Mutating an antibody Fv against a Streptomyces peptidase inhibitor

The target is a peptidase inhibitor family I36 protein from Streptomyces: MLVRSLTALACGAVATLALGVSPASAAPAASCDGALVLWDNVNYNGTHICFGSWESESDLGKVSALPSGSMQDKTSSVQNLTDSAFCLFVDNNYAGDRFTVYAHTSIVDMRVPNPYWNDKISSVRPGSC

The starting binder is an antibody Fv with heavy and light variable domains: VH: EVQLQQSGAELVKPGSSVKISCKTSGDNFNDELVNWVKQSHGKSLEWIGNILPLYGTARYNQKFKGKATLTVDKSSSTAYIQLNSLTSEDSAVYYCARRVFTDGPDGLVLHRYWGQGTTLTVSS VL: DIVMTQSPASLSASVGDTVTITCRASEFIGIDLTWYQQKQGGSPQLLVYAASKLADAVPSRFSGSGSGTQFSLKINRLQPEDFGTYYCQHSQKSSSAFGGGTKLEIK

A model of the two together, with the target as the first chain:
Amino acid sequence: MLVRSLTALACGAVATLALGVSPASAAPAASCDGALVLWDNVNYNGTHICFGSWESESDLGKVSALPSGSMQDKTSSVQNLTDSAFCLFVDNNYAGDRFTVYAHTSIVDMRVPNPYWNDKISSVRPGSC
Amino acid sequence: EVQLQQSGAELVKPGSSVKISCKTSGDNFNDELVNWVKQSHGKSLEWIGNILPLYGTARYNQKFKGKATLTVDKSSSTAYIQLNSLTSEDSAVYYCARRVFTDGPDGLVLHRYWGQGTTLTVSS
Amino acid sequence: DIVMTQSPASLSASVGDTVTITCRASEFIGIDLTWYQQKQGGSPQLLVYAASKLADAVPSRFSGSGSGTQFSLKINRLQPEDFGTYYCQHSQKSSSAFGGGTKLEIK
Repeated sequence: MLVRSLTALACGAVATLALGVSPASAAPAASCDGALVLWDNVNYNGTHICFGSWESESDLGKVSALPSGSMQDKTSSVQNLTDSAFCLFVDNNYAGDRFTVYAHTSIVDMRVPNPYWNDKISSVRPGSC
Repeated sequence: EVQLQQSGAELVKPGSSVKISCKTSGDNFNDELVNWVKQSHGKSLEWIGNILPLYGTARYNQKFKGKATLTVDKSSSTAYIQLNSLTSEDSAVYYCARRVFTDGPDGLVLHRYWGQGTTLTVSS
Repeated sequence: DIVMTQSPASLSASVGDTVTITCRASEFIGIDLTWYQQKQGGSPQLLVYAASKLADAVPSRFSGSGSGTQFSLKINRLQPEDFGTYYCQHSQKSSSAFGGGTKLEIK
């Protein structure tokens, strides 16, 4: 039984209410706060995509990144702000070489210690490898 | 298959300290958080904090900072909570718990394993 | 800190009834909502995660729903083994909290 929720944990919050409307039940802002964040550039910069603690994606090429484009084969830094470890995979569909990003840890530069991992990640799921 | 075995009940005097253990059996002790939860008699569950065994890094509920200290021993796959300056308000059952995702034949499976609980009684 | 308000605090129901327990978060938590069942003398057991996903081996008469700040656990065709205490939990941001619990007593 696979738990996947693709509902709306988009960083940069297309659904973010930046309006001055102060309703008691305003739609919550979408954000990467408390998420796993895959970044295009080192040092947590550039194009990015977010996942909640139980979200997975079998093909980063088929989902939109923020502000645009995709994170397929582009990840150069990672922040895991969740309570879940994640397994990051080189190939689509949770295949190929893989490594774990532990809960509440970050990788400032995917080239360290091994440049192999930079710009390779194609799928991601919760749980350690 | 993953099991969390906690140390036995403790009866202690006010002002003392106690250390409760949570031994895990199973793969990947280092890779997943160990959470600690307090349950006073007849009351709700309270999250104390968690620790990532790989790095020994702990996070705490603000209410428990200064009261609880979380540590691990990676060689024995055991997590610990130390409770200091005990008062009767610390009398409770203490649980350890782990969240684990595994691969299954039909996709990803979430497991949440709990220890059996350790009863702490602080009595004059 | 995010406060979880759970209601009702207790309820009594007959076997065969349908009951609903609610949980409200003081801030947006998306679907980061977990339900546990605790039977007397036992540890909490995972029931629902991600607001609506049933844990392994949980009967389909249980269902979770909601997102954002409002969540519900529904139990259809209540069985004698369903009595106990139910808790919601979030683990959003750098902390976690439980609701106050709902004690379900079976008549």

Every structure and binding outcome here comes from computation, not from measurement. Residues are numbered sequentially along each chain, not by an antibody scheme.

The site combines target loops, carrying Trp54, Asp83, Ser84 and Ser128, with strand residues such as Tyr102, His104, Arg125 and Pro126. The first two heavy-chain loops gather around target Tyr102, the third reaches Arg125 and Pro126, and the light chain lies mainly against Trp54. Each candidate is made from the running best and compared with it.

A change is made to the binder: light isoleucine 31 to leucine. The predicted outcome for binding is an improvement. Both side chains rest against target Trp54 from the first light loop, so the contacts do not explain the gain. Leucine branches farther from the backbone and may fit the indole ring more comfortably. Light Leu31 is carried forward.

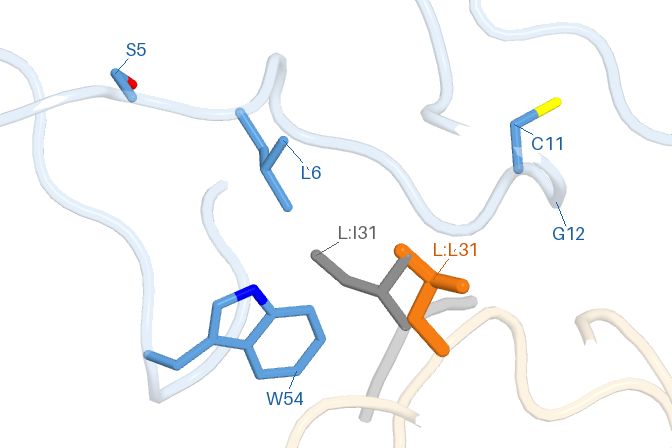
Light isoleucine 31 (gray) to leucine (orange), with target residues including Trp54 in blue. Each close-up shows one of several predicted models, with close polar atoms joined by dashes; the text goes by what most predictions agree on, which may be fewer bonds.

The complex between the target and the light serine 91 to arginine variant is predicted to be less tight than with the running best. Serine only grazes target Asp83, whereas arginine forms a salt bridge with it. Fitting a long, charged side chain here and stripping away its water may cost more than the pairing returns. Serine stays.

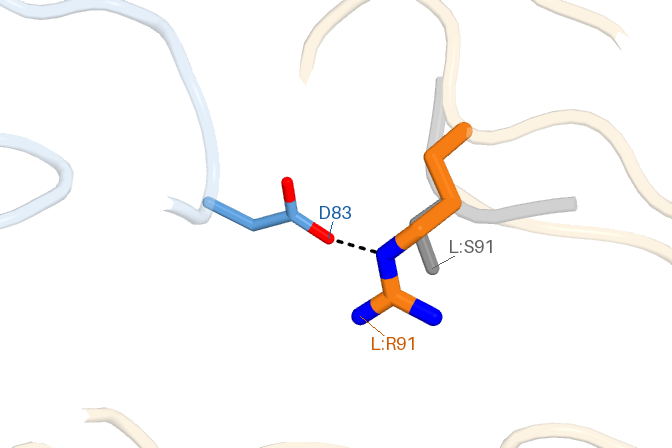
Light serine 91 to arginine, with target Asp83.

With heavy aspartate 31 mutated to methionine, predicted binding is greatly diminished. The aspartate, in the first heavy loop, lies against target Tyr102 and Ser128 and hydrogen bonds to the serine. The methionine candidate cannot be placed reliably on the target, so its contacts are unknown. Losing a short polar partner for target Ser128 is a plausible cause, and the mutation is dropped.

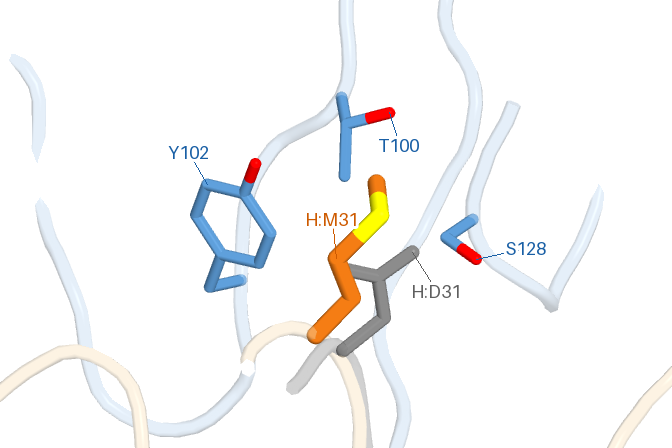
Heavy aspartate 31 to methionine, with target Thr100, Tyr102 and Ser128.

The binder is changed from heavy arginine 99 to asparagine, and the computed outcome is a steep decline. From the third heavy loop, arginine hydrogen bonds to target Ser53 and leans on Ser84. Asparagine, probably too short to span the gap, keeps no lasting contact. The binder shifts, and at target Ser128 a hydrogen bond from heavy Asp31 gives way to one from heavy Glu32 to the backbone. Arginine is retained.

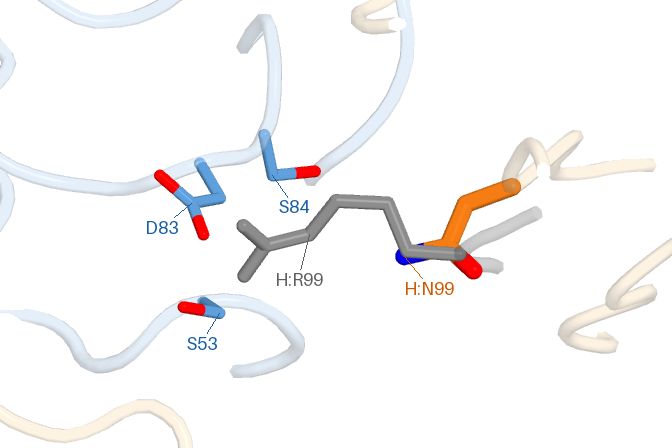
Heavy arginine 99 to asparagine, with target Ser53, Asp83 and Ser84.

The heavy leucine 33 to valine variant is predicted to bind more tightly than the running best. Leucine presses against target Asp83 and Ala103, which the smaller valine only brushes. Nearby, heavy Asn50 gains a hydrogen bond to target Asp83, while heavy Leu52 loses contact with target Tyr102. Trimming a hydrophobic side chain may give the target's carboxylate room to meet a polar partner. Heavy Val33 joins the running best.

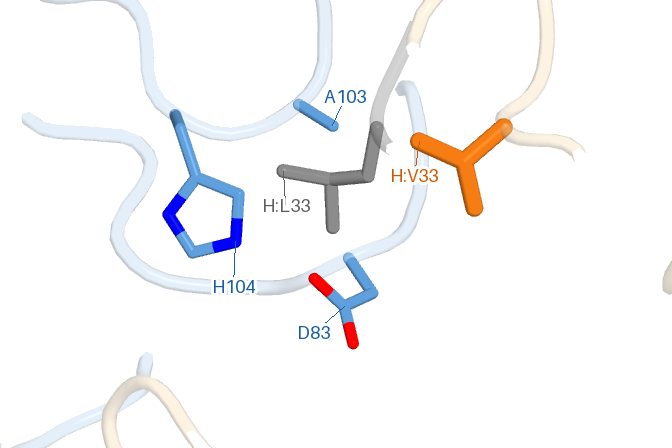
Heavy leucine 33 to valine, with target Asp83, Ala103 and His104.

With heavy glutamate 32 mutated to tyrosine, modelled binding is sharply diminished. Glutamate sits against target Ala85 and hydrogen bonds to its backbone. Tyrosine instead meets target Gly127 and bonds to the backbone of Ser128, while light Gln92 picks up contact with target Asp33. These additions apparently cannot replace the hold on the target's Ala85 loop, and glutamate remains.

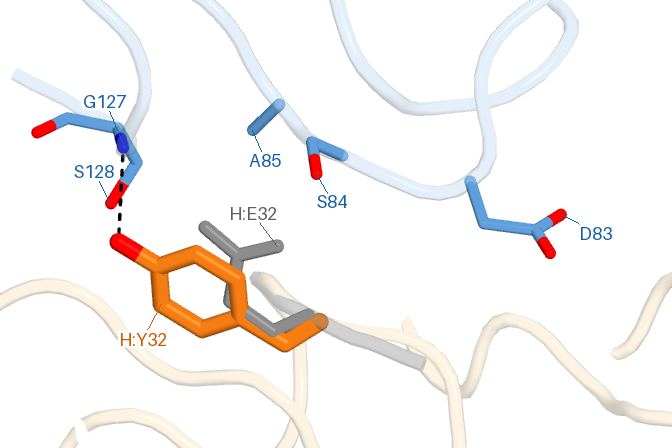
Heavy glutamate 32 to tyrosine, with target residues including Ala85, Gly127 and Ser128.

A change is made in the second heavy loop: tyrosine 55 to alanine. The predicted outcome is a decline. The tyrosine ring covers target Tyr102 and Thr105, both strand residues, while alanine has no consistent contact with the target. A lone methyl group presumably cannot supply the same packing surface, and tyrosine is kept.

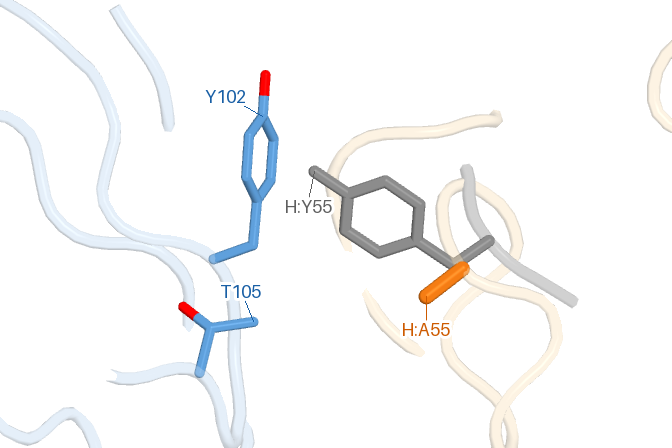
Heavy tyrosine 55 to alanine, with target Tyr102 and Thr105.

The heavy valine 33 to tyrosine variant is expected to bind far less tightly than the running best. Valine lightly touches target Asp83 and Ala103, and no trustworthy arrangement of the complex emerges with tyrosine. Since valine outperforms leucine and the still larger tyrosine fares badly, space at this position seems limited. Valine stays.

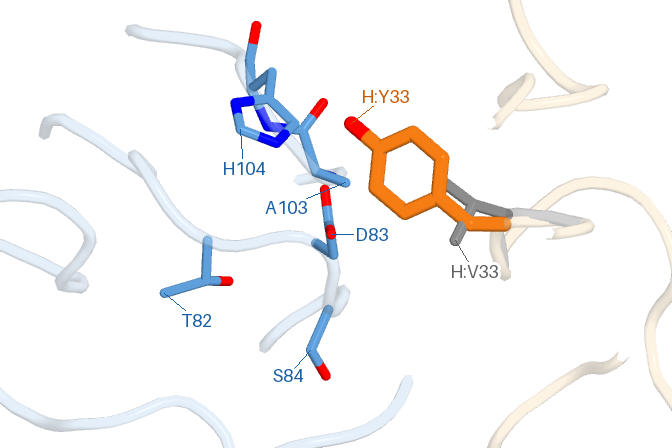
Heavy valine 33 to tyrosine, overlaid on the earlier design's pose, with target residues including Asp83 and Ala103.

With heavy proline 105 mutated to phenylalanine, predicted binding is roughly preserved. Although this position is in the third heavy loop, neither residue settles against the target. An aromatic ring probably offers little when it has no surface to cover, and the running best keeps proline.

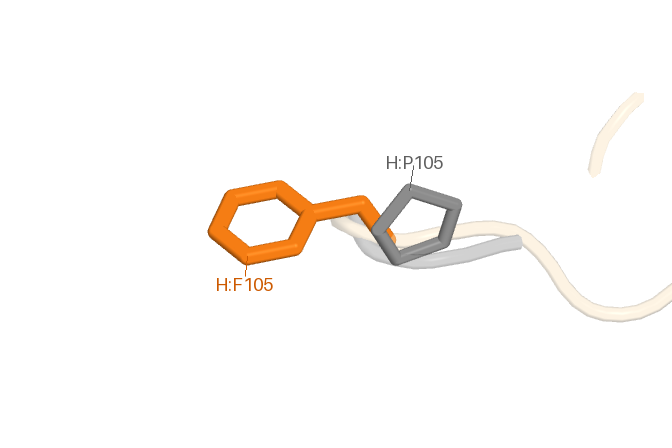
Heavy proline 105 to phenylalanine, with the old binder overlaid on the new pose and no target residue near enough to draw.

The binder is changed from heavy asparagine 50 to tyrosine, and the modelled outcome is a large decline. Asparagine, in the second heavy loop, supplies the hydrogen bond to target Asp83 that appears with heavy Val33. The tyrosine candidate has no dependable placement on the target. Its ring may both remove that bond and crowd the space around the aspartate. Asparagine is retained.

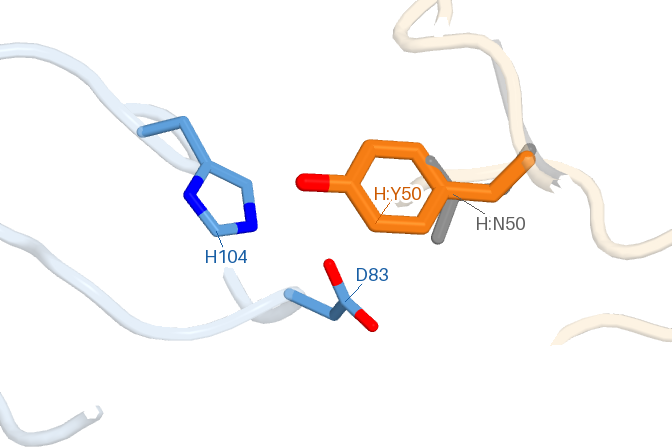
Heavy asparagine 50 to tyrosine, overlaid on the earlier design's pose, with target Asp83 and His104.

The complex between the target and the light serine 95 to proline variant is predicted to be tighter than with the running best. Neither residue holds a contact with the target, and light Lys93 stops packing against target Asp33, so the contacts offer no explanation. Proline restricts the backbone and might steady the third light loop in a useful shape. Light Pro95 is carried forward.

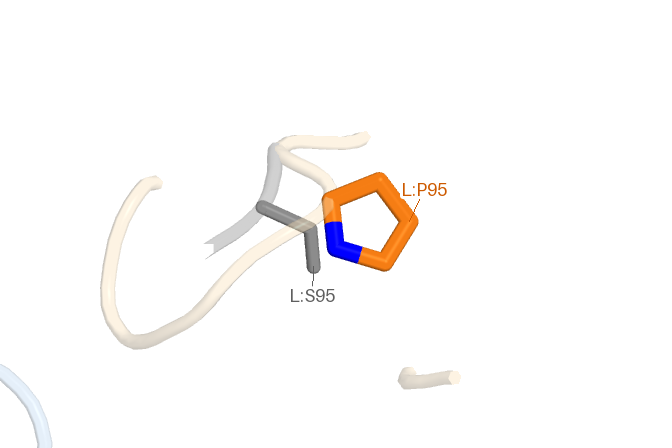
Light serine 95 to proline, with no target residue near enough to draw.

With heavy glutamate 32 mutated to tyrosine, now alongside light Pro95, computed binding is greatly diminished. The bond to the backbone of target Ala85 disappears, and tyrosine touches target Gly127 and hydrogen bonds to Ser128, including its backbone. The binder shifts, bringing heavy Phe101 onto target Gly127 but separating heavy Arg99 from target Ser53. New local bonds seem a poor trade for attachments lost elsewhere. Glutamate stays.

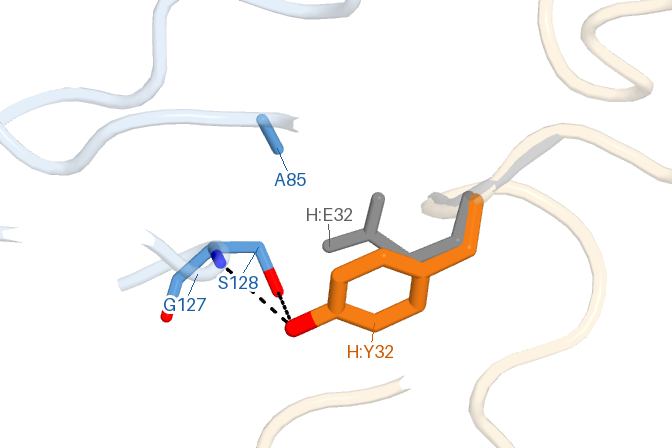
Heavy glutamate 32 to tyrosine, with the old binder overlaid on the new pose beside target Ala85, Gly127 and Ser128.

A change is made in the third heavy loop: leucine 108 to proline. The predicted outcome is essentially no change. Leucine lies against target Arg125 and Pro126, and proline keeps those contacts while adding Ser56. Either nonpolar side chain appears adequate for this patch, and the running best keeps leucine.

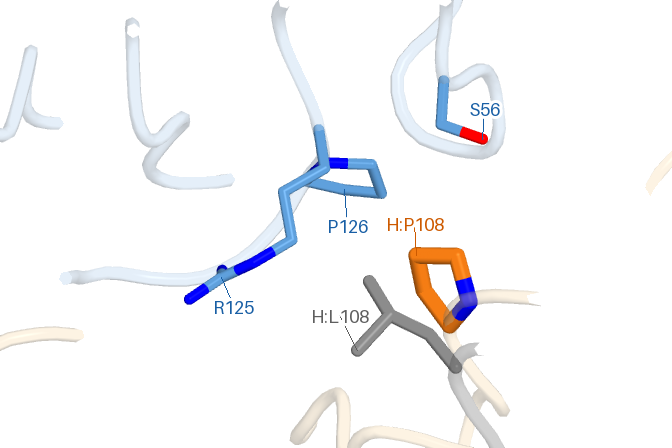
Heavy leucine 108 to proline, with target Ser56, Arg125 and Pro126.

The light aspartate 32 to methionine variant is predicted to bind less tightly than the running best. Aspartate rests against target Trp54, while methionine spreads across Gly52, Trp54 and Glu55. Heavy Arg99 trades its packing against target Ser53 for Trp54, and light Leu31 loses touch with that tryptophan. The longer side chain may disturb its neighbors' fit around the ring. Aspartate remains.

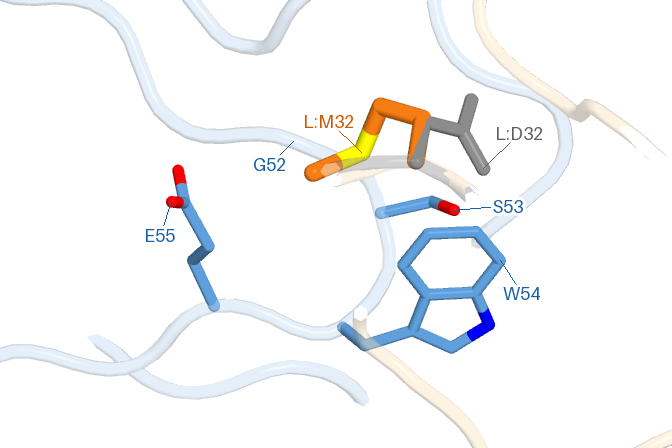
Light aspartate 32 to methionine, with the old binder overlaid on the new pose beside target Gly52, Ser53, Trp54 and Glu55.

With heavy leucine 54 mutated to tyrosine, modelled binding is about the same. Both residues meet target Tyr102 from the second heavy loop, and heavy Arg99 loses its packing against target Ser53. Pairing aromatic rings brings no evident net advantage over an aliphatic contact, so leucine stays.

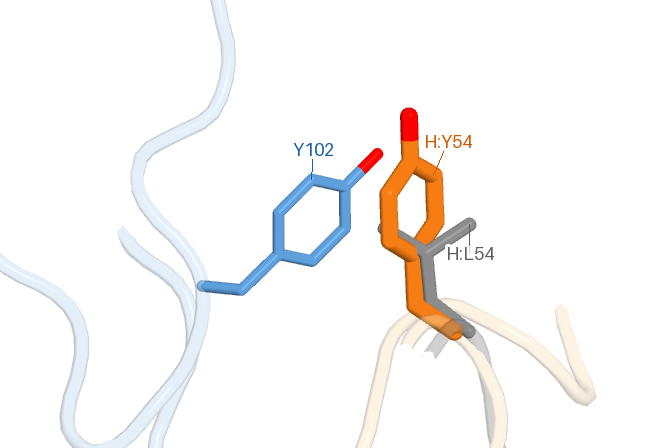
Heavy leucine 54 to tyrosine, with the old binder overlaid on the new pose beside target Tyr102.

The mutation heavy arginine 99 to asparagine is now made in a binder carrying heavy Val33 and light Pro95. The predicted outcome is a decline. Arginine hydrogen bonds to both the backbone and side chain of target Ser53 and lies against Ser53 and Ser84, whereas asparagine holds none of these. As the binder shifts, heavy Phe101 gains target Trp54 and Gly127, and light Leu31 loses Trp54. Reach again seems to matter, and arginine is kept.

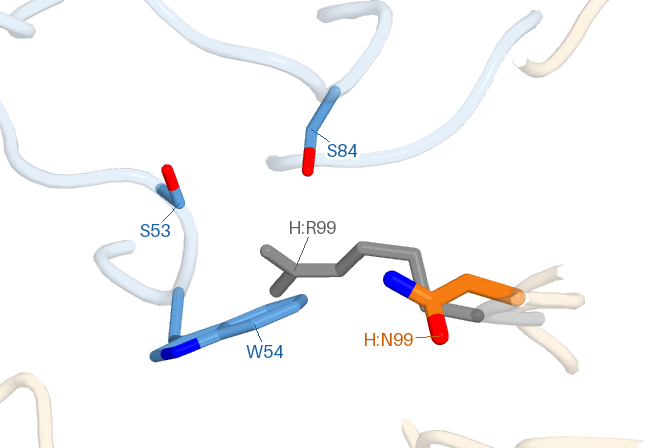
Heavy arginine 99 to asparagine, with target Ser53, Trp54 and Ser84.

The best design overall combines light isoleucine 31 to leucine, heavy leucine 33 to valine and light serine 95 to proline. It is predicted to bind far better than the starting design, and its interface is modelled with confidence.

Its sequence is: VH: EVQLQQSGAELVKPGSSVKISCKTSGDNFNDEVVNWVKQSHGKSLEWIGNILPLYGTARYNQKFKGKATLTVDKSSSTAYIQLNSLTSEDSAVYYCARRVFTDGPDGLVLHRYWGQGTTLTVSS VL: DIVMTQSPASLSASVGDTVTITCRASEFIGLDLTWYQQKQGGSPQLLVYAASKLADAVPSRFSGSGSGTQFSLKINRLQPEDFGTYYCQHSQKSPSAFGGGTKLEIK

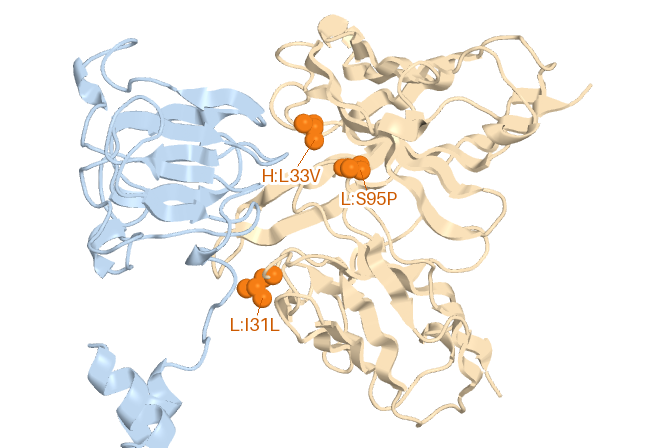
The whole final complex, with the target pale blue, the binder pale orange and the side chains that differ from the start as orange spheres.

For this target, the predictions favor well-placed polar side chains facing its loops. These are a long arginine at heavy 99 for target Ser53 and Ser84, aspartate at heavy 31 for target Ser128, glutamate at heavy 32 for the target's Ala85 backbone, and a compact asparagine at heavy 50 for target Asp83, with a small valine beside it at heavy 33.

Around target Trp54, they favor leucine at light 31 and the short aspartate at light 32. Heavy 54 accepts leucine or tyrosine against target Tyr102, heavy 55 prefers tyrosine to alanine, and heavy 108 accepts leucine or proline against target Arg125 and Pro126. Away from direct contact, proline is favored at light 95. The predictions argue against bulky residues near target Asp83, against shortening heavy Arg99, and against gaining new contacts at the expense of the established hydrogen bonds.